# Designing a minibinder against carbonic anhydrase, one change at a time

The target is carbonic anhydrase, or possibly one domain of it. Most enzymes of this family use a metal ion to interconvert carbon dioxide and bicarbonate.

Target sequence: MILKEILAANKLFVSEYKDLIKKVSSKPKKQVAIFTCMDTRLVEFLEPALGIRRGDAKIIKNAGNTIRDGCTDVIRSLAAAVYLMGVKEILVIGHLDCGMATVEEGVLITRMREAGVPEEELQNMNILAWIGSFNDTEENIRHAVETIRRSPLIPREVPVHGLLFCPDNGEIRVVVNGYAPNTEG

The binder is a small helical protein of 71 residues.

Starting design: MTKDEKLFEKAKKQAEKMIKRLLKKKASNEMIIGLLKIIYDNFAYDVEDEELIEELGQFIDKLLKKYGVIQ

Computed backbone of the complex, before any changes:
């Protein structure tokens, strides 16, 4: 169903794009990597709010812009951006009204069980930690920034900033200024 | 005209031709907006003159309104 819609849109898109073809480098023009949330409200809204256009940045998304303990995929992607794609700065961008800040454990477990997830799997995990839920959006941003800064795989000279985005009006507030010295011991 | 001004005039002509062709093909409003955004993004990729980039955005917005694609 959705696949048929996508293929129809793609057919028209490709036929029209032939006259507009532009080779865009995979190396981001602004030399920035952005780690942010997969929230649907950010799609085609966050980028213009930041002045980011096609070819400008690497964008990495997950649920809640969370780096969970023992998980390396975000760090691996950022390292690839820095070492292979010329990224010089990193932004962690969380947002107000994030669904990962309001996860209710009982509701999640019930839905997973109803979908047929084996009880053994549900009992073998701390479900809230596994999904990456958090209670405080700004603390989650700070934690992600600190996790990236402390990684031995990310060069120390790469600034890591933390921003809070409002999906309703597009406003940005600085949570962590990556140019400022770390004054919190 | 400067190089950037020549690219600007070319981008405007591309946008006008594209929207007319897409309307004839009965493309969705979303597809029309997306393809005109690509014209804008291609221009912004090649051009350093931020005022011209902003002017192209305004021109495209007016064009979309003229043809009833947006309000």

Every structure and every outcome below was computed; nothing was measured in the lab.

In the starting model, the binder laid its first two helices against the target, while helix 3 stayed mostly out of the contact. The target's site combined a helical stretch (A9, L12, F13, S15, E16, Y17) with loop residues that included D19, L20, K22, V24, S25, K29, R53 and R54.

Three kinds of contact held the pair together. In the middle, the binder's M31, L35, I38 and I39 formed a greasy strip over the target's A9, L12, F13, Y17 and L20. On one side, the binder's R21 and K25, both positive, paired with the target's acidic E16, and R21 also reached D19. On the other, the end of binder helix 2 met a positive patch: D46 paired with the target's K22, Y40 and A44 lay against R53, and D41 lay against R54. N42 and Y45 added hydrogen bonds to the target's loop backbone.

Each variant below was compared with the baseline, meaning the best design so far.

## 1. K to R at position 65

In the K to R variant at position 65, the binder's predicted hold on the target was about unchanged, and the baseline stayed as it was. Position 65 is in helix 3 of the binder, away from the interface. The lysine had no steady contact with the target, and neither did the arginine. Both side chains are long and positively charged, so the change altered little, and it did so where the target was out of reach.

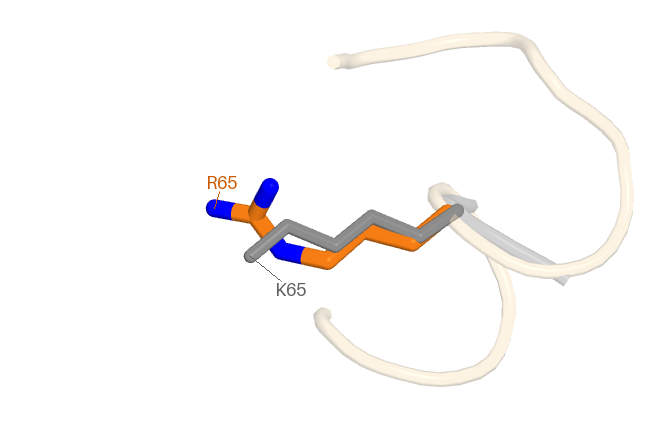
Close-up of K to R at position 65, with the old side chain in gray and the new one in orange; no target residue, which would be blue, is close enough to be drawn. These views use one predicted model apiece and draw its polar contacts as dashes; the discussion ignores those that don't recur across predictions.

## 2. Y to D at position 40

Think of Y to D at position 40 as a predicted upgrade to binding, and a clear one; the variant became the new baseline. Position 40 is in binder helix 2, facing the target's R53. The tyrosine had lain against that arginine without pairing with its charge. The aspartate formed a salt bridge with it, and the neighboring D41 of the binder now contacted and paired with R53 too. The likely reason is charge: an acid suits a positive residue better than a neutral ring does. One blemish came along, as the binder's K37 now sat near R53, like charge beside like.

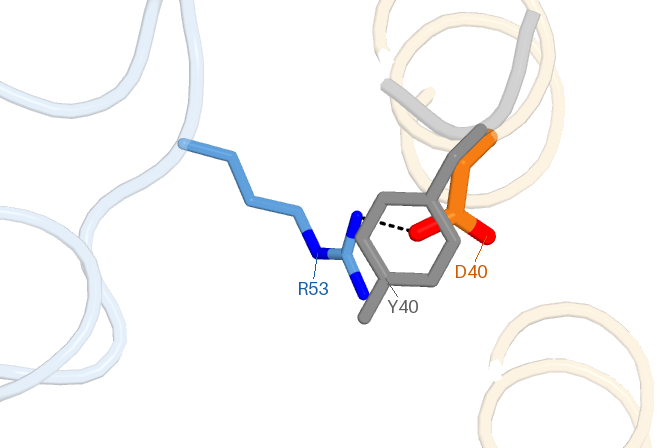
Close-up of Y to D at position 40, with the target's R53.

## 3. L to I at position 35

Against the baseline, L to I at position 35 was predicted to leave the binder a poorer binder, so the change was not kept. L35 belongs to the greasy strip on binder helix 2, where it touched both F13 and E16 of the target. The isoleucine kept F13 but lost E16. The two side chains are equally greasy and equal in size, but they branch at different points. The inference is that shape mattered here, with leucine's form covering more of this spot.

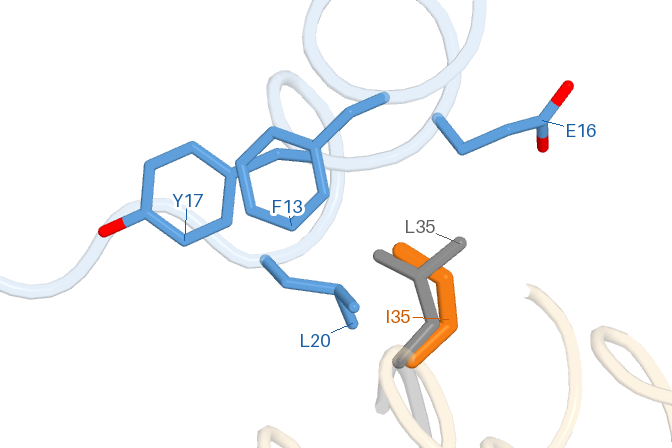
Close-up of L to I at position 35, with the target's F13, E16, Y17 and L20.

## 4. D to E at position 40

Carrying D to E at position 40, the binder was probably not much different from the baseline, which stayed in place. This variant revisited the residue opposite the target's R53. Glutamate has the same negative charge as aspartate on a slightly longer side chain. It kept the salt bridge and also lay against the arginine, while the binder's Y45 lost its contact with the target's K22. Since both acids pair with R53, charge probably matters more at this position than the exact length of the side chain.

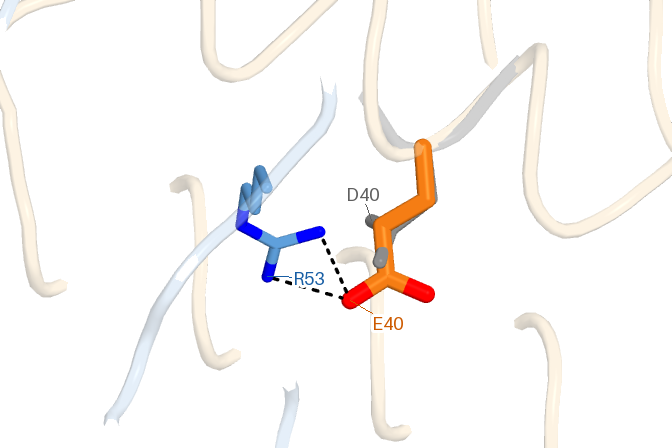
Close-up of D to E at position 40, with the target's R53.

## 5. R to Q at position 21

R to Q at position 21, when placed in the baseline, was predicted to shift binding to the target unfavorably, and the baseline was retained. R21 is in binder helix 1, where it formed salt bridges with the target's E16 and D19. Glutamine is polar but carries no charge. It kept only a faint contact with E16, and the binder's M18 lost its own contact with that residue. The probable cause is the missing positive charge in front of two acids.

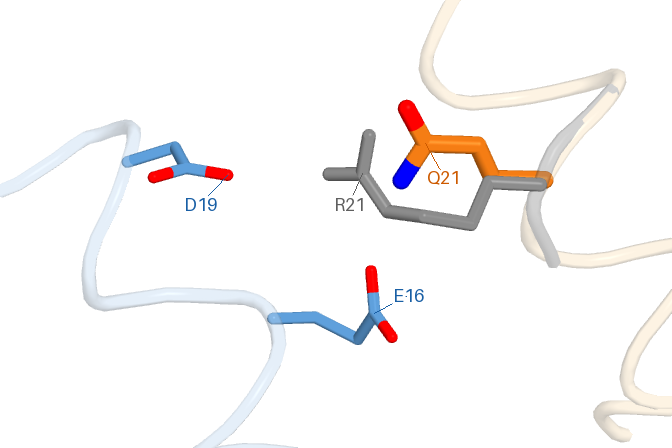
Close-up of R to Q at position 21, with the target's E16 and D19.

## 6. M to K at position 18

Variant M to K at position 18 -> predicted affinity gain, a plain one, and this became the new baseline. Position 18 is in binder helix 1, close to R21. The methionine had rested on the target's E16 and L20. The lysine still touched L20, but it also formed salt bridges with E16 and D19 and a hydrogen bond to the backbone of E16. Nearby, R21 gave up its salt bridge with D19 while gaining a packing contact with E16, and the binder's L35 now touched Y17. A positive charge placed between two acids is the likeliest source of the gain.

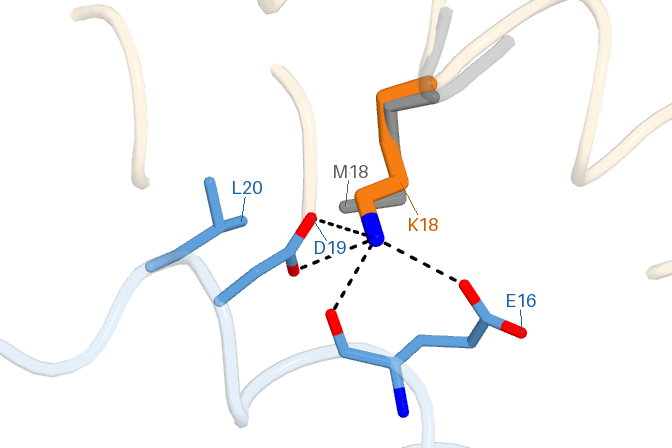
Close-up of M to K at position 18, with the target's E16, D19 and L20.

## 7. I to V at position 53

In the I to V variant at position 53, the binder's hold on the target was predicted to be about the same, and the baseline did not move. Position 53 is in binder helix 3, at the very edge of the interface. The isoleucine only grazed the target's R53, and so did the valine. Valine is slightly smaller and just as greasy, and with so little contact to begin with, there was probably not much to gain or lose.

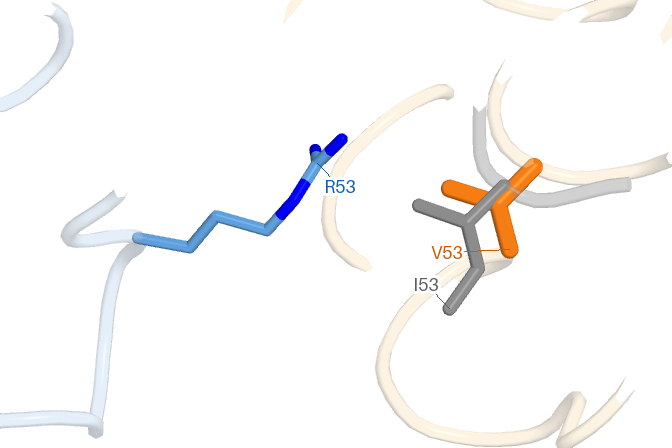
Close-up of I to V at position 53, with the target's R53.

## 8. I to V at position 38

Think of I to V at position 38 as an upgrade to predicted binding; the valine was carried forward into a new baseline. Position 38 is in the greasy strip of binder helix 2, over the target's F13, Y17 and L20. The isoleucine touched all three, and the valine, one carbon smaller, touched the same three. The contacts therefore don't explain the improvement. They show only that the smaller side chain still covered this greasy patch.

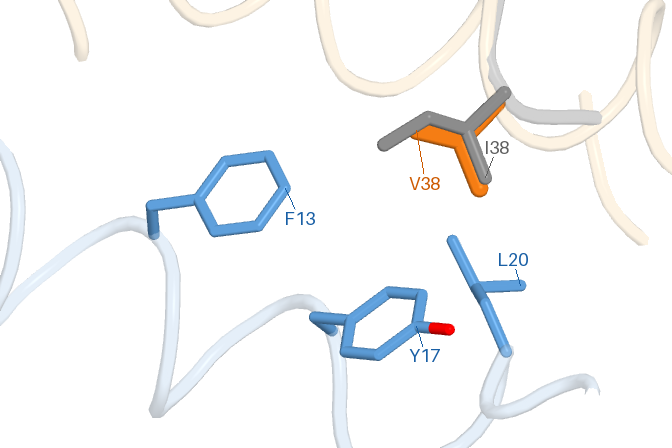
Close-up of I to V at position 38, with the target's F13, Y17 and L20.

## 9. K to R at position 18

Against the baseline, K to R at position 18 was predicted to leave the binder a poorer binder, and the lysine stayed. The arginine kept every contact the lysine had made: the salt bridges with the target's E16 and D19, the hydrogen bond to the backbone of E16 and the packing on L20. The differences lay nearby, where the binder's R21 no longer packed on E16 and its L35 no longer touched Y17. Arginine is the bulkier of the two, so it may have crowded its neighbors, though the contacts can't settle that.

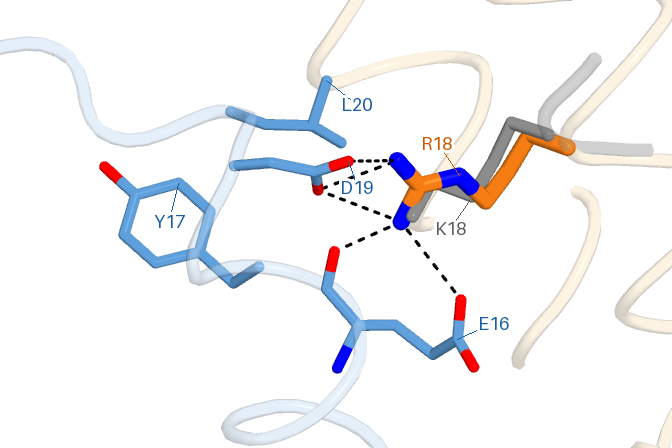
Close-up of K to R at position 18, with the target's E16, Y17, D19 and L20.

## 10. N to P at position 42

Carrying N to P at position 42, the binder was probably a far weaker binder than the baseline, and the change was dropped. N42 is in binder helix 2, where its side chain formed a hydrogen bond to the backbone of the target's L20 and also lay against K22. For the proline, the model gave no placement that could be trusted, so its contacts can't be read. Proline fits poorly inside helices and has no polar side chain to replace the asparagine's hydrogen bond, which together probably account for the large drop.

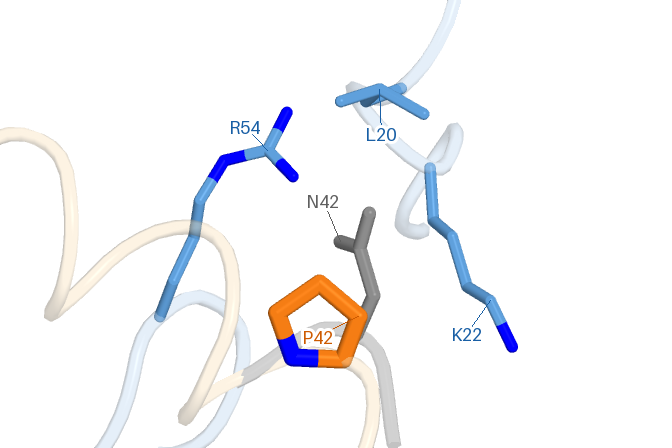
Close-up of N to P at position 42, with the target's L20, K22 and R54.

## 11. K to R at position 65

K to R at position 65, when placed in the current baseline, was predicted to leave binding to the target about where it was. This was the same change as in the first variant, now made in a design that also carried D40, K18 and V38. The baseline again stayed put. Neither side chain had a steady contact with the target, so swapping one positive residue for another out here probably had nothing to act on.

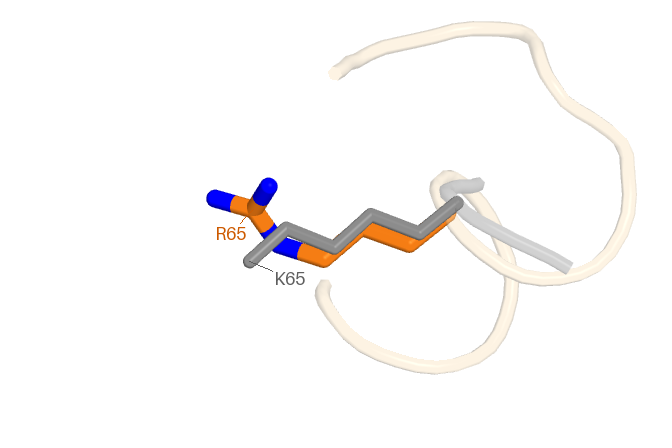
Close-up of K to R at position 65 in the later baseline; no target residue is close enough to be drawn.

## 12. D to H at position 41

Variant D to H at position 41 -> predicted affinity loss, and the aspartate was kept. In the baseline, D41 on binder helix 2 lay against the target's R53 and R54 and formed a salt bridge with R53. The histidine still touched both arginines but lost the salt bridge. The binder's K37 moved out of its uneasy spot near R53 and paired with the target's E44 instead, yet the variant still ranked lower. The simplest reading is that a negative charge is worth more than a ring beside two arginines.

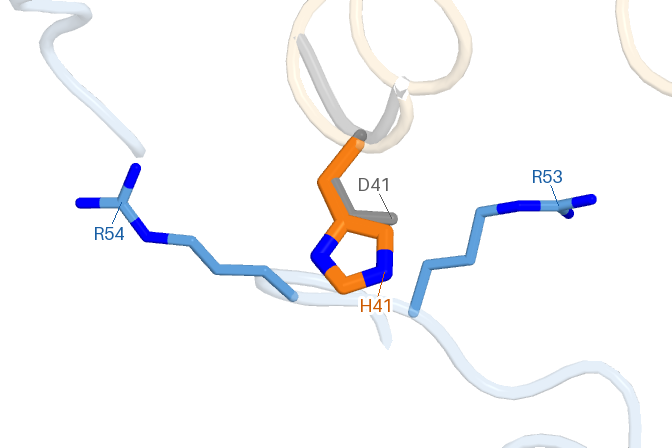
Close-up of D to H at position 41, with the target's R53 and R54.

## 13. E to D at position 54

In the E to D variant at position 54, the binder's hold on the target was predicted to be about the same, leaving the baseline as it was. Position 54 is in binder helix 3, and neither the glutamate nor the aspartate made a steady contact with the target. The charge was preserved and the side chain only became a little shorter, so a flat result fits.

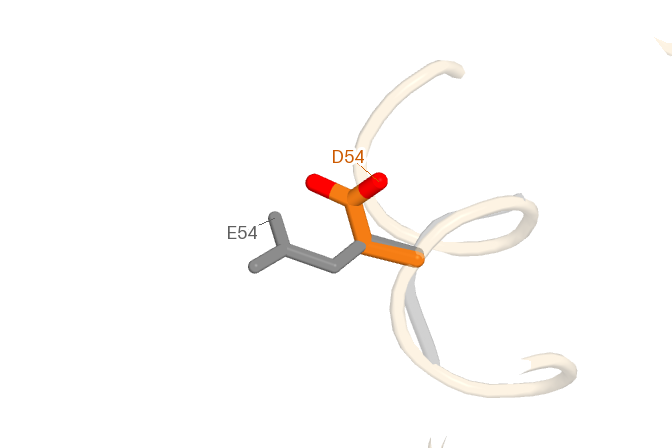
Close-up of E to D at position 54; no target residue is close enough to be drawn.

## 14. A to Q at position 44

Think of A to Q at position 44 as a downgrade to predicted binding; the alanine remained. Position 44 is near the end of binder helix 2. In the baseline, A44 lay against the target's R53, and its backbone formed a hydrogen bond to K29. The glutamine kept the packing and added a hydrogen bond to R53, but the backbone bond to K29 was gone. The larger side chain may have cost the close approach that alanine allowed, so the new bond didn't make up for the old one.

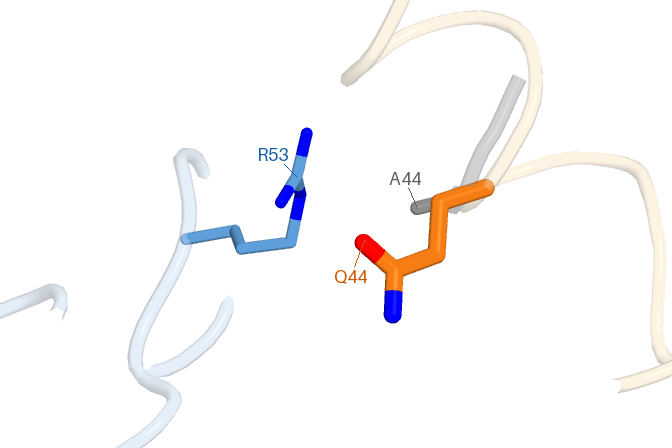
Close-up of A to Q at position 44, with the target's R53.

## 15. D to Y at position 41

Against the baseline, D to Y at position 41 was predicted to leave the binder a far poorer binder, and it was set aside. The tyrosine still lay against the target's R53 and R54, but D41's salt bridge with R53 was lost, and so was the one from the neighboring D40. The binder's K37 also moved away from R53. As with histidine here, the likely problem is a missing negative charge, and this time the bulky ring came with the loss of a second charge pair.

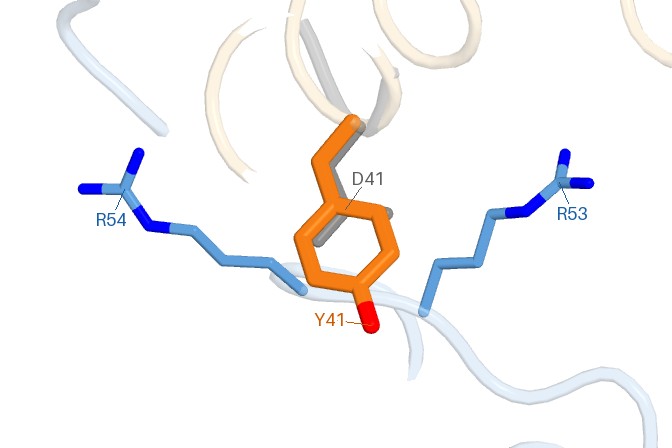
Close-up of D to Y at position 41, with the target's R53 and R54.

## 16. R to Y at position 21

Carrying R to Y at position 21, the binder was probably a much weaker binder than the baseline, so the arginine stayed. In the baseline, R21 both packed on the target's E16 and formed a salt bridge with it. The tyrosine kept the packing alone. Farther along, the binder's M31 lost A9 and its L35 lost Y17. Like the glutamine tried here before, tyrosine brings no positive charge to meet the acid, which is the likeliest reason for the drop.

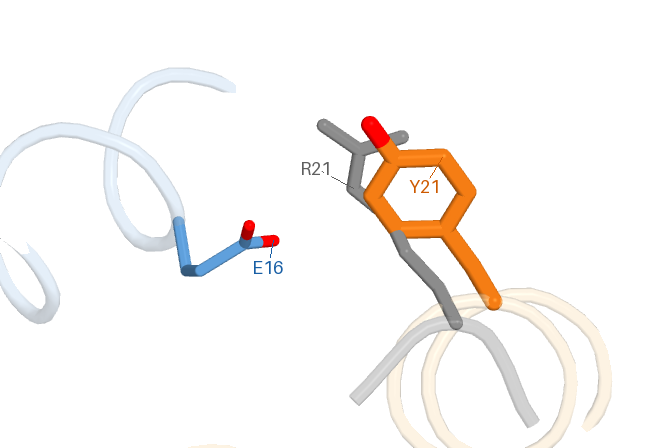
Close-up of R to Y at position 21, with the target's E16.

## 17. L to F at position 22

L to F at position 22, when placed in the baseline, was predicted to shift binding to the target strongly in the unfavorable direction, and the leucine was kept. L22, in binder helix 1, packed on the target's E16, and the phenylalanine did as well. The damage showed next door: K18 lost both its salt bridge and its hydrogen bond to E16, and R21 lost its packing there. New contacts from the binder's Q14 and M31 didn't compensate. The larger ring probably disturbed the charged residues around it.

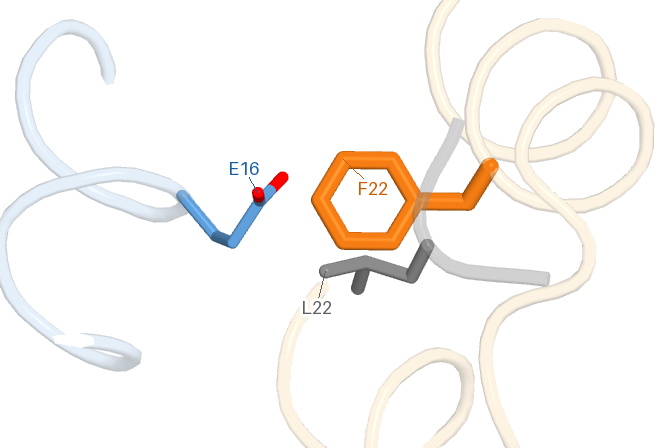
Close-up of L to F at position 22, with the target's E16.

## The final design

The best design carried three changes from the start: Y to D at position 40, M to K at position 18 and I to V at position 38. It was predicted to be a far better binder than the starting design, with a confidently modelled interface.

Final design: MTKDEKLFEKAKKQAEKKIKRLLKKKASNEMIIGLLKVIDDNFAYDVEDEELIEELGQFIDKLLKKYGVIQ

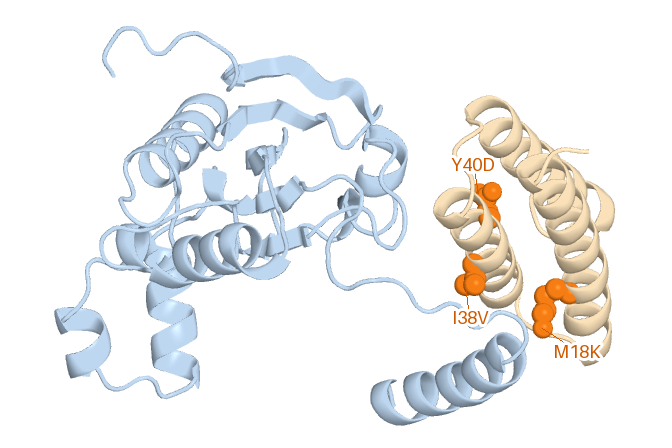
The whole final complex, with the target in pale blue, the binder in pale orange and the side chains that differ from the start as orange spheres.

## What this target wants from a binder

The predictions favor a binder that matches charge at both ends of the site and keeps a trim, greasy strip between them.

Facing the target's E16 and D19, they favor positive side chains on binder helix 1. Lysine did better than methionine or arginine at position 18, and arginine did better than glutamine or tyrosine at position 21. Leucine suits position 22 between them, where phenylalanine came with the loss of nearby contacts to E16.

Facing the target's R53 and R54, they favor acids on binder helix 2. At position 40, aspartate and glutamate ranked about equally, and aspartate clearly beat tyrosine. At position 41, aspartate beat both histidine and tyrosine.

Over the target's F13, Y17 and L20, the strip wants greasy side chains of the right shape: leucine rather than isoleucine at position 35, and valine rather than isoleucine at position 38, though the contacts don't show why valine did better.

Near the end of helix 2, the predictions favor asparagine at position 42, where its side chain bonds to the target's backbone, and small alanine at position 44. K25, M31, I39, Y45 and D46 also touch the target in the final model, but they were never changed, so their importance is untested.

What to avoid, on these predictions, is a neutral residue in place of a charge that faces its opposite, a bulky ring at positions 22 or 41, and proline at position 42. Conservative swaps at positions 53, 54 and 65 on helix 3 made little difference, so changes to the surface that meets the target look like the better place to spend effort.